Editing an antibody Fv against a biotin carboxyl carrier protein

The target was the biotin carboxyl carrier protein subunit of acetyl-CoA carboxylase from Peptoniphilaceae, possibly a single domain of it.

Target sequence: MILRAPLPGKILRLCFKSGEEVKKGDVLCILESMKMEISISAPIGGVLQWKVDEGAVVMRGEIITAVNPR

Starting heavy chain (HC) and light chain (LC), each numbered sequentially: VH: QVQLVQSGAEVKKPGSSVKVSCKASGYIFSWYYISWVRQAPGQGLEYLGIIAPELGIANYNEKFKGRVTITADKSTSTAYMELSSLRSEDTAVYYCARNDPGVLGSDIAMEVWGQGTMVTVSS VL: DVVMTQSPLSLPVTLGQPASISCRSSQSLVDSSGKTDLYWFQQRPGQSPRRLIYEASNRDSGVPDRFSGSGSGTDFTLKISRVEAEDVGVYYCMQDLELPYTFGQGTKLEIK

Backbone model:
């Protein structure tokens, strides 16, 4: 499953490393948009694969990660 | 043409609540933020809070400590600000304004303003 | 909270003469991207605020050339090169470096 940035902003923190298993509801990263910190959570459990780095500026709809069920 | 049109003037008694609407048109509502600012008669501008309608997530000025609730309805492109436990010092014009989250670090606050809504709190 | 301090609070000006409004912040407004998070707004009598300047020095579309913004760090200036009758109103600086957004007290510009 591909996750996209819901709003433009800056990736402040990645909470997991690529290859780690995550559960539904885990906070995957923090996006800063209009000075608000927005938590991006896993919609399903699976293995995480980052497509952006910490500190990246992302556009609305830009791919940020994939979560693939086992 | 981008517009923010606010609900009409209100007269309220102390202890009651008021809910001001801000109807957006001329743009994709969920792509932008709505902030709220007030101005007491003869006074300066004061920030109340901001909402991201796409996510329903809001931030509030702590000065108002739970008296302000900001919401948005994507289906009607309308933002709302509710202020509870009204006091006479809450008498003010309440404005909504659109914030552009931009791209590539170009976020820009309060580009377009509503016409304002006078709220009068009196006994 | 970032405190924004304007001076003067009242500014009587003769038509055709320059005007200068100062704004100081309690901390640097330069963000991590190098952008200066300072705005100037104009509020004509009986009207909503109108944005004039963003990022300290960039004029919004439709704002006359006689308006210019300058400064960086904590000290900022709005200048009007030649004051016109329609410039009467109150001018506010604002920061969006951090929440809550905060405004200066306002500067009332009047024609004397």
């Amino acid at each position: 499953m591909i996750l996209r940035a819901p709003l433009p902003g800056k990736i402040l923190r990645l909470c997991f490393k690529s290859g780690e298993e995550v559960k539904k509801g885990d906070v995957l990263c923090i996006l800063e948009s209009m000075k608000m910190e927005i938590s991006i959570s896993a919609p399903i459990g699976g293995v995480l694969q980052w497509k952006v780095d910490e500190g990246a500026v992302v556009m609305r709809g830009e791919i940020i990660t994939a979560v693939n069920p086992r | 043409q981008v517009q923010l049109v606010q609900s009409g003037a209100e007269v309220k008694k102390p202890g009651s609540s008021v809910k001001v609407s801000c109807k957006a048109s001329g743009y994709i509502f969920s792509w932008y933020y709505i902030s709220w600012v007030r101005q007491a008669p003869g006074q300066g501008l004061e920030y109340l809070g901001i909402i991201a309608p796409e996510l329903g997530i809001a931030n509030y000025n702590e000065k108002f400590k739970g008296r302000v609730t900001i919401t948005a309805d994507k289906s009607t492109s309308t933002a709302y600000m509710e202020l509870s436990s009204l006091r006479s010092e809450d008498t003010a014009v309440y404005y909504c304004a659109r914030n552009d989250p931009g791209v590539l670090g170009s976020d820009i606050a309060m580009e377009v303003w509503g016409q304002g809504t006078m709220v009068t709190v009196s006994s | 909270d970032v405190v924004m301090t304007q001076s003067p609070l009242s500014l009587p000006v003769t038509l055709g003469q320059p005007a200068s409004i100062s704004c100081r912040s309690s901390q640097s407004l330069v963000d991590s991207s190098g952008k200066t998070d300072l705005y100037w707004f104009q509020q004509r009598p009986g009207q909503s605020p109108r944005r004039l300047i963003y990022e300290a020095s960039n004029r919004d579309s439709g704002v006359p050339d006689r308006f210019s913004g300058s400064g960086s760090g904590t000290d900022f200036t709005l200048k009007i090169s030649r004051v016109e009758a329609e410039d009467v109103g109150v001018y506010y600086c604002m920061q969006d470096l951090e929440l809550p957004y905060t405004f200066g007290q306002g500067t009332k510009l009047e024609i004397k």

All structures and effects on binding described here were computed, and none was measured in an experiment.

The first mutant changed LC Ser33 to Met in CDR-L1, and predicted binding improved. The serine had made no consistent contact with the target, whereas the methionine rested against target Val57. A longer, flexible, nonpolar side chain probably reached a hydrophobic surface that serine was too short to use. This mutant became the parent, the design on which further edits were made.

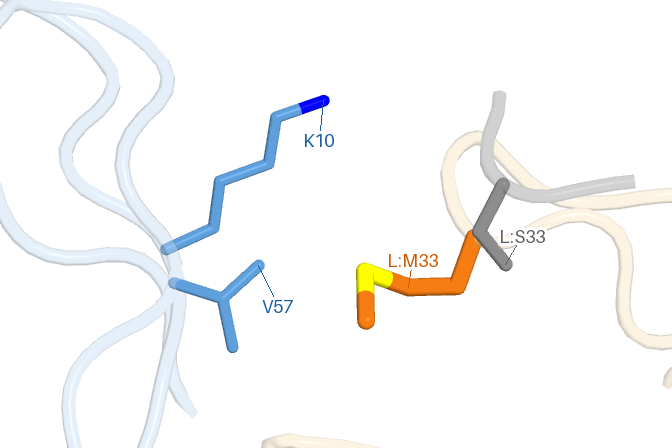
LC Ser33 to Met is shown near target Lys10 and Val57, with the old side chain in gray, the new one in orange and target residues in blue. Here and below, any dashes link polar atoms that lie close in one sampled model; the description keeps to bonds found in a majority of the models.

HC Asp107 to Asn, in CDR-H3, was predicted to make the antibody a looser binder than the parent. The aspartate had lain against target Met34 and formed a salt bridge with target Lys35. Asparagine kept the Met34 contact and added a hydrogen bond to that residue's backbone, but lost the salt bridge. Elsewhere, LC Leu97 gained a backbone hydrogen bond to target Lys35, and the like charges of LC Lys35 and target Lys35 were no longer close. These apparent gains did not compensate, which suggested that the negative charge at HC position 107 mattered. The aspartate was kept.

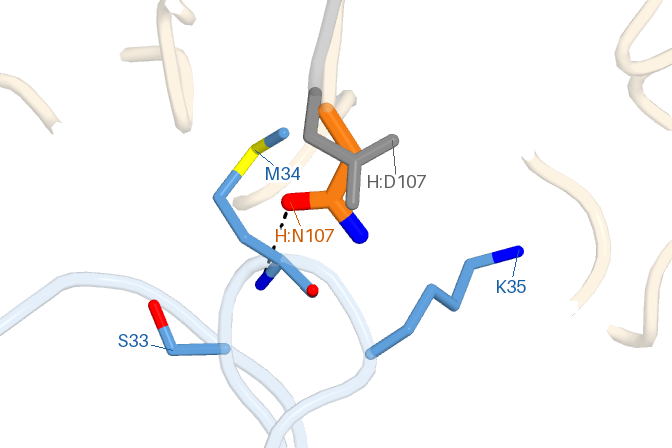
HC Asp107 to Asn is shown with target Ser33, Met34 and Lys35.

The HC Gly102 to Trp mutant, also in CDR-H3, looked like a far worse binder than the parent in the model. Both residues only grazed target Pro8, so the large ring added little contact, although LC Tyr101 gained a hydrogen bond to the backbone of target Met34. The contacts did not explain the loss. Glycine permits backbone conformations that other residues disfavor, and the loop may have needed that freedom. The edit was dropped.

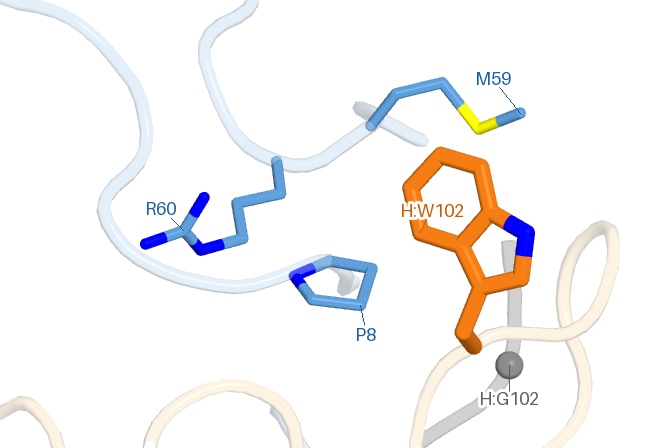
HC Gly102 to Trp is shown with target Pro8, Met59 and Arg60.

Introducing HC Asp100 to Val and HC Gly102 to Lys in CDR-H3, together with LC Asp31 to Trp and LC Met33 to Leu in CDR-L1, was predicted to lower binding greatly. In the parent, HC Asp100 and Gly102 had lightly touched target Met34 and Pro8, respectively. LC Asp31 had formed a salt bridge with target Lys35, and LC Met33 had met target Val57. The mutant could not be placed reliably on the target, so its contacts were unknown and no single edit could be blamed. None was carried forward.

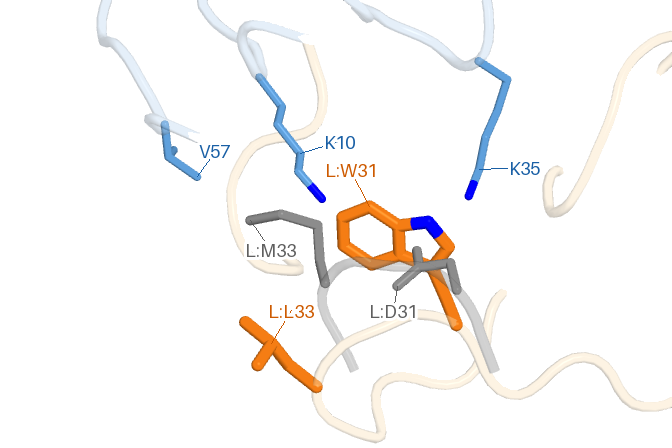
LC Asp31 to Trp and LC Met33 to Leu are shown with target Lys10, Lys35 and Val57.

With HC Ala58 to Lys, in CDR-H2, the modeled association deteriorated sharply. Alanine and lysine alike made only marginal contact with target Met36, so the contacts offered no explanation. One possibility was that a long, charged side chain fitted poorly into this part of the antibody and disturbed its neighbors. The parent kept its alanine.

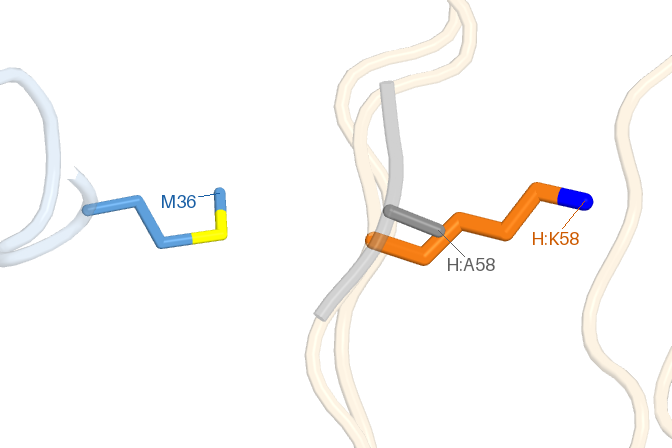
HC Ala58 to Lys is shown with target Met36.

Computed binding with HC Tyr33 to Phe, in CDR-H1, improved. The tyrosine had nestled among target Leu7, Ser33, Met34 and Met36 and formed a hydrogen bond with target Ser33. Phenylalanine gave up that bond but touched the same residues, while LC Tyr101 gained a hydrogen bond to the backbone of target Met34. A hydroxyl must shed water to enter an interface, and in these largely nonpolar surroundings its hydrogen bond may not have repaid that cost. This mutant became the parent.

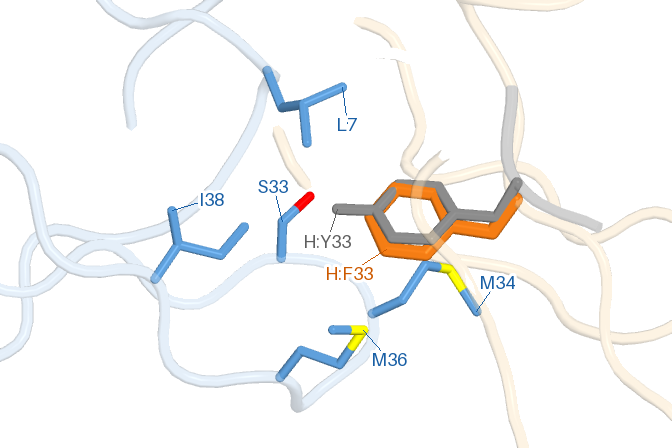
HC Tyr33 to Phe is shown with target Leu7, Ser33, Met34, Met36 and Ile38.

HC Gly102 to Val, in CDR-H3, was expected to give a much looser binder than the parent. Valine, like glycine, scarcely reached target Pro8. Its neighbor HC Val103 gained contacts with target Pro8, Gly9 and Val57, but HC Asp107 lost its salt bridge to target Lys35. The branched side chain may have shifted the loop unfavorably. Since valine and tryptophan both fared badly despite their different sizes, the position seemed to need glycine's flexibility or its lack of a side chain. Glycine stayed.

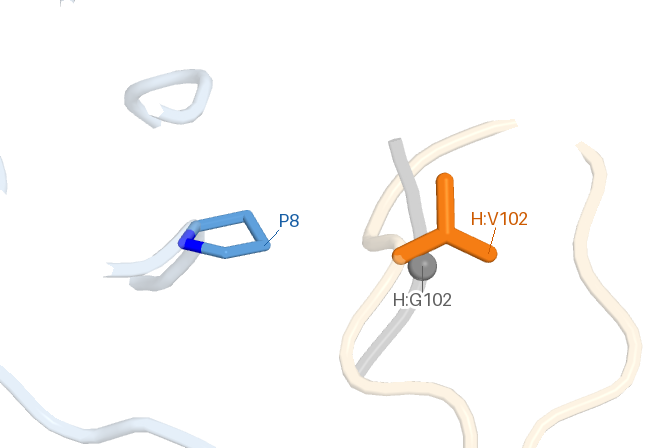
HC Gly102 to Val is shown with target Pro8.

The HC Ala58 to Phe mutant, in CDR-H2, looked like a worse binder than the parent in the prediction. The ring only skimmed target Met36, as alanine had, and neighboring HC Asn59 lost its contact with that methionine. The penalty was smaller than with lysine, but together the two results suggested that bulk was unwelcome here, whether charged or nonpolar. The edit was not kept.

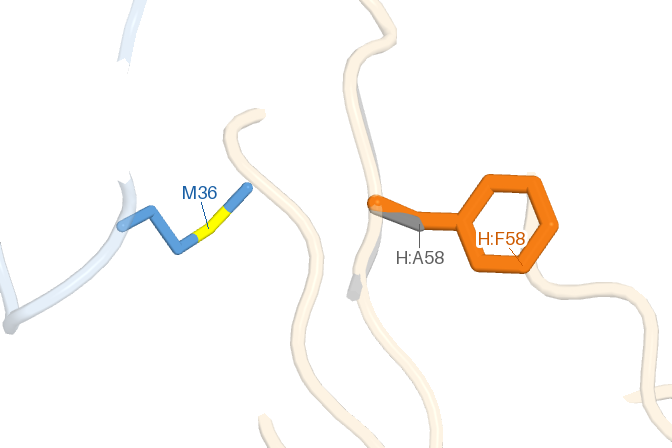
HC Ala58 to Phe is shown with target Met36.

Introducing HC Val103 to Ser, in CDR-H3, raised predicted binding. Valine had made glancing contact with target Pro8, Val58 and Met59, and serine still brushed Pro8 and Met59. Meanwhile, HC Ile50 and Asn59 lost their packing against target Met36, so the contacts did not account for the gain. A small polar residue may simply have suited a loop position that buried little surface. This mutant became the parent.

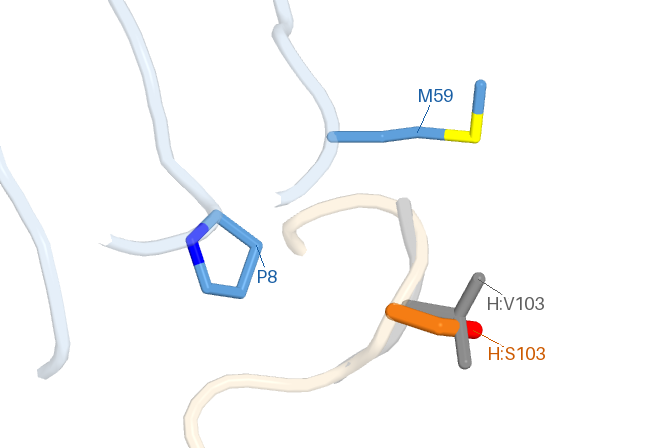
HC Val103 to Ser is shown with target Pro8 and Met59.

With HC Trp31 to Tyr in CDR-H1, HC Pro101 to His and HC Asp107 to Ala in CDR-H3, and LC Leu99 to Tyr in CDR-L3, the computed association deteriorated severely. HC Trp31 had lain against target Arg60 and made a backbone hydrogen bond to it, while HC Pro101 had contacted target Pro8 and Met34. HC Asp107 had touched target Met34 and paired with target Lys35, and LC Leu99 had leaned on target Lys35 and Met36. No dependable bound arrangement emerged for the mutant. Replacing several interface residues at once probably removed too much support, though their separate effects could not be distinguished. The parent was unchanged.

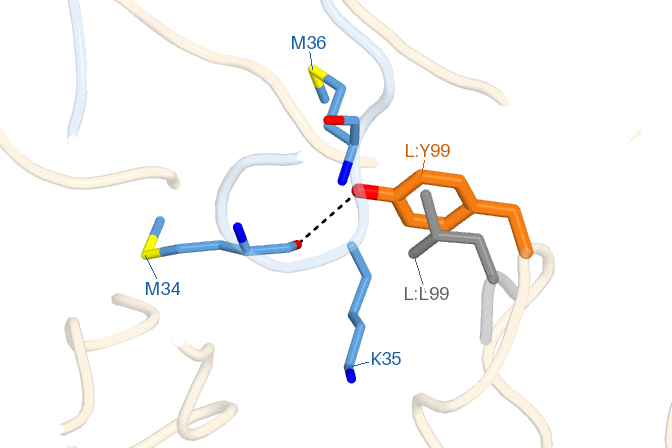
LC Leu99 to Tyr is shown with target Met34, Lys35 and Met36.

The next mutant combined HC Pro53 to Ile in CDR-H2, HC Leu104 to Tyr and HC Glu111 to Asp in CDR-H3, and LC Asn58 to Lys in CDR-L2, and its predicted binding improved. Of these positions, only HC 104 consistently touched the target, with both leucine and tyrosine resting on target Met59. Aromatic rings often interact well with methionine, which offered one possible reason, but the other edits could have acted through loop shape or charge. No edit could be credited alone, and all four passed into the new parent.

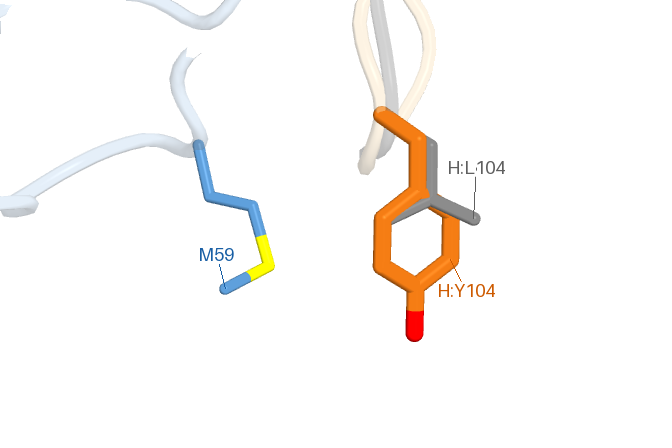
HC Leu104 to Tyr is shown with target Met59.

LC Asp31 to Gly, in CDR-L1, was predicted to make the binder neither tighter nor looser than the parent. Although this aspartate had formed a salt bridge with target Lys35 in an earlier parent, by now it made only faint contact. Glycine had no lasting contact with the target, and HC Asp107 gained a hydrogen bond to the backbone of target Met34. The charge at LC position 31 thus seemed dispensable in this setting. The edit was not adopted.

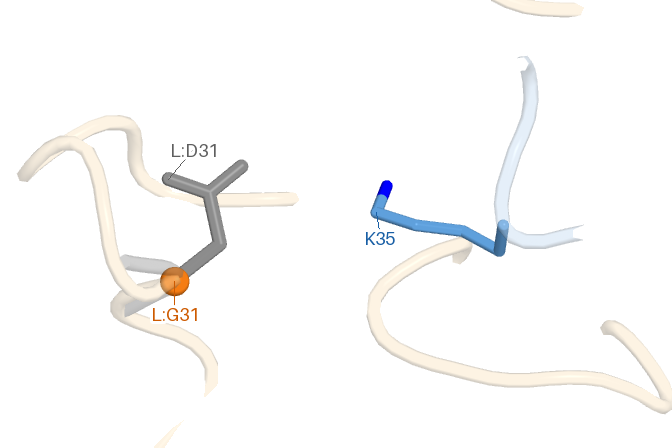
LC Asp31 to Gly is shown with target Lys35.

The HC Ile53 to Val mutant, in CDR-H2, looked about as good a binder as the parent in the model. Neither side chain engaged the target consistently. Both are branched and nonpolar, and removing a methylene group away from the contact surface probably changed little. The parent kept isoleucine.

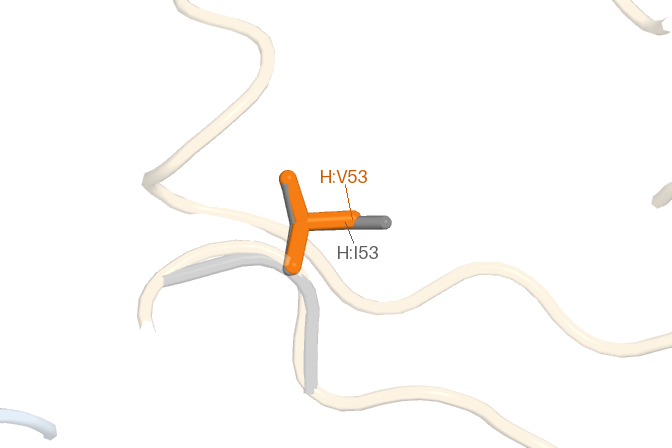
HC Ile53 to Val is shown, with no target residue near enough to be drawn.

Introducing HC Ile50 to Val, in CDR-H2, lowered computed binding. Isoleucine had lightly touched target Met34 and Met36, whereas valine retained only the slight contact with Met36. The same shortening that was tolerated at HC position 53 may here have left a gap beside the target's methionines or weakened support for nearby binder residues. The edit was discarded.

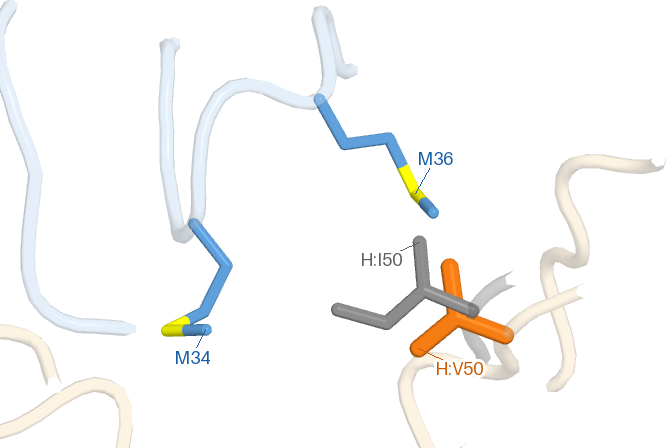
HC Ile50 to Val is shown with target Met34 and Met36.

With HC Ile57 to Val, also in CDR-H2, the modeled association seemed to hold. Both residues just brushed target Met36, so the extra carbon of isoleucine apparently contributed little. The parent was retained.

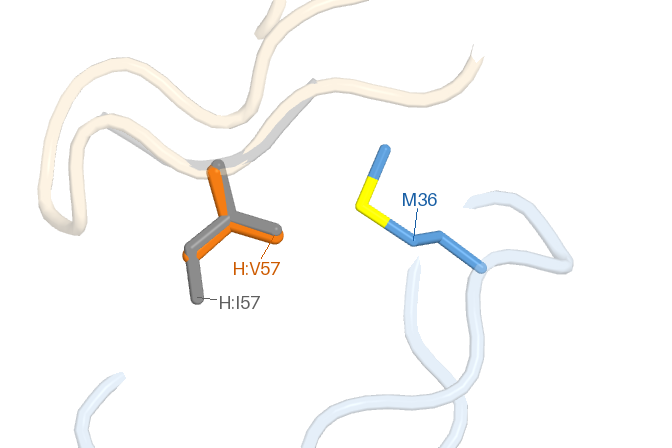
HC Ile57 to Val is shown with target Met36.

The best design overall carried HC Tyr33 to Phe, Pro53 to Ile, Val103 to Ser, Leu104 to Tyr and Glu111 to Asp, along with LC Ser33 to Met and Asn58 to Lys. It was predicted to bind far better than the starting design, and its interface was modeled with confidence.

Final sequence: VH: QVQLVQSGAEVKKPGSSVKVSCKASGYIFSWYFISWVRQAPGQGLEYLGIIAIELGIANYNEKFKGRVTITADKSTSTAYMELSSLRSEDTAVYYCARNDPGSYGSDIAMDVWGQGTMVTVSS VL: DVVMTQSPLSLPVTLGQPASISCRSSQSLVDSMGKTDLYWFQQRPGQSPRRLIYEASKRDSGVPDRFSGSGSGTDFTLKISRVEAEDVGVYYCMQDLELPYTFGQGTKLEIK

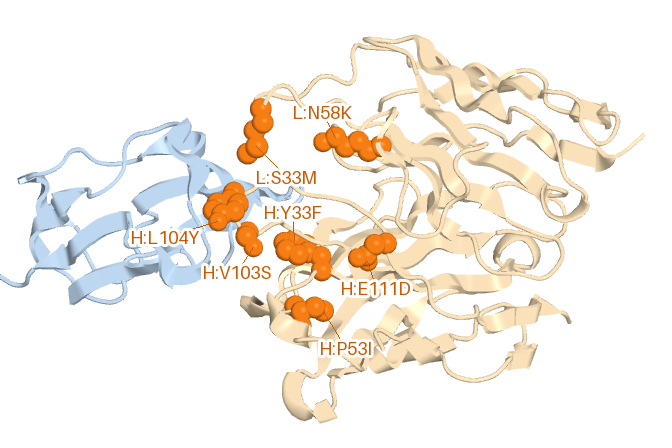
The whole final complex is shown with the target in pale blue, the binder in pale orange and the side chains that differ from the start as orange spheres.

Taken together, the predictions favored a largely nonpolar surface against the target's Pro6 to Pro8 loop and its Met34 and Met36. HC Phe33, Leu55 and Pro101 supplied that surface, with HC Asn99 also contacting target Met34, and phenylalanine was preferred to tyrosine at HC position 33. Around this center, the favored design had a long nonpolar side chain at LC position 33 reaching target Val57, and a small polar one at HC position 103. Aromatic HC Trp31 and Tyr104 met target Arg60 and Met59, respectively, though neither was tested alone.

The main polar anchor appeared to be target Lys35, which formed salt bridges with HC Asp107 and LC Asp37, made a backbone hydrogen bond with LC Asp96 and lay against LC Leu99. LC Ser32 added a hydrogen bond to target Lys10, and LC Tyr101 another to the backbone of target Met34. The predictions disfavored neutralizing HC Asp107 or replacing several of the main contact residues together. They also disfavored enlarging HC Gly102 or Ala58 and shortening HC Ile50, positions where size seemed to matter even though direct contact with the target was slight.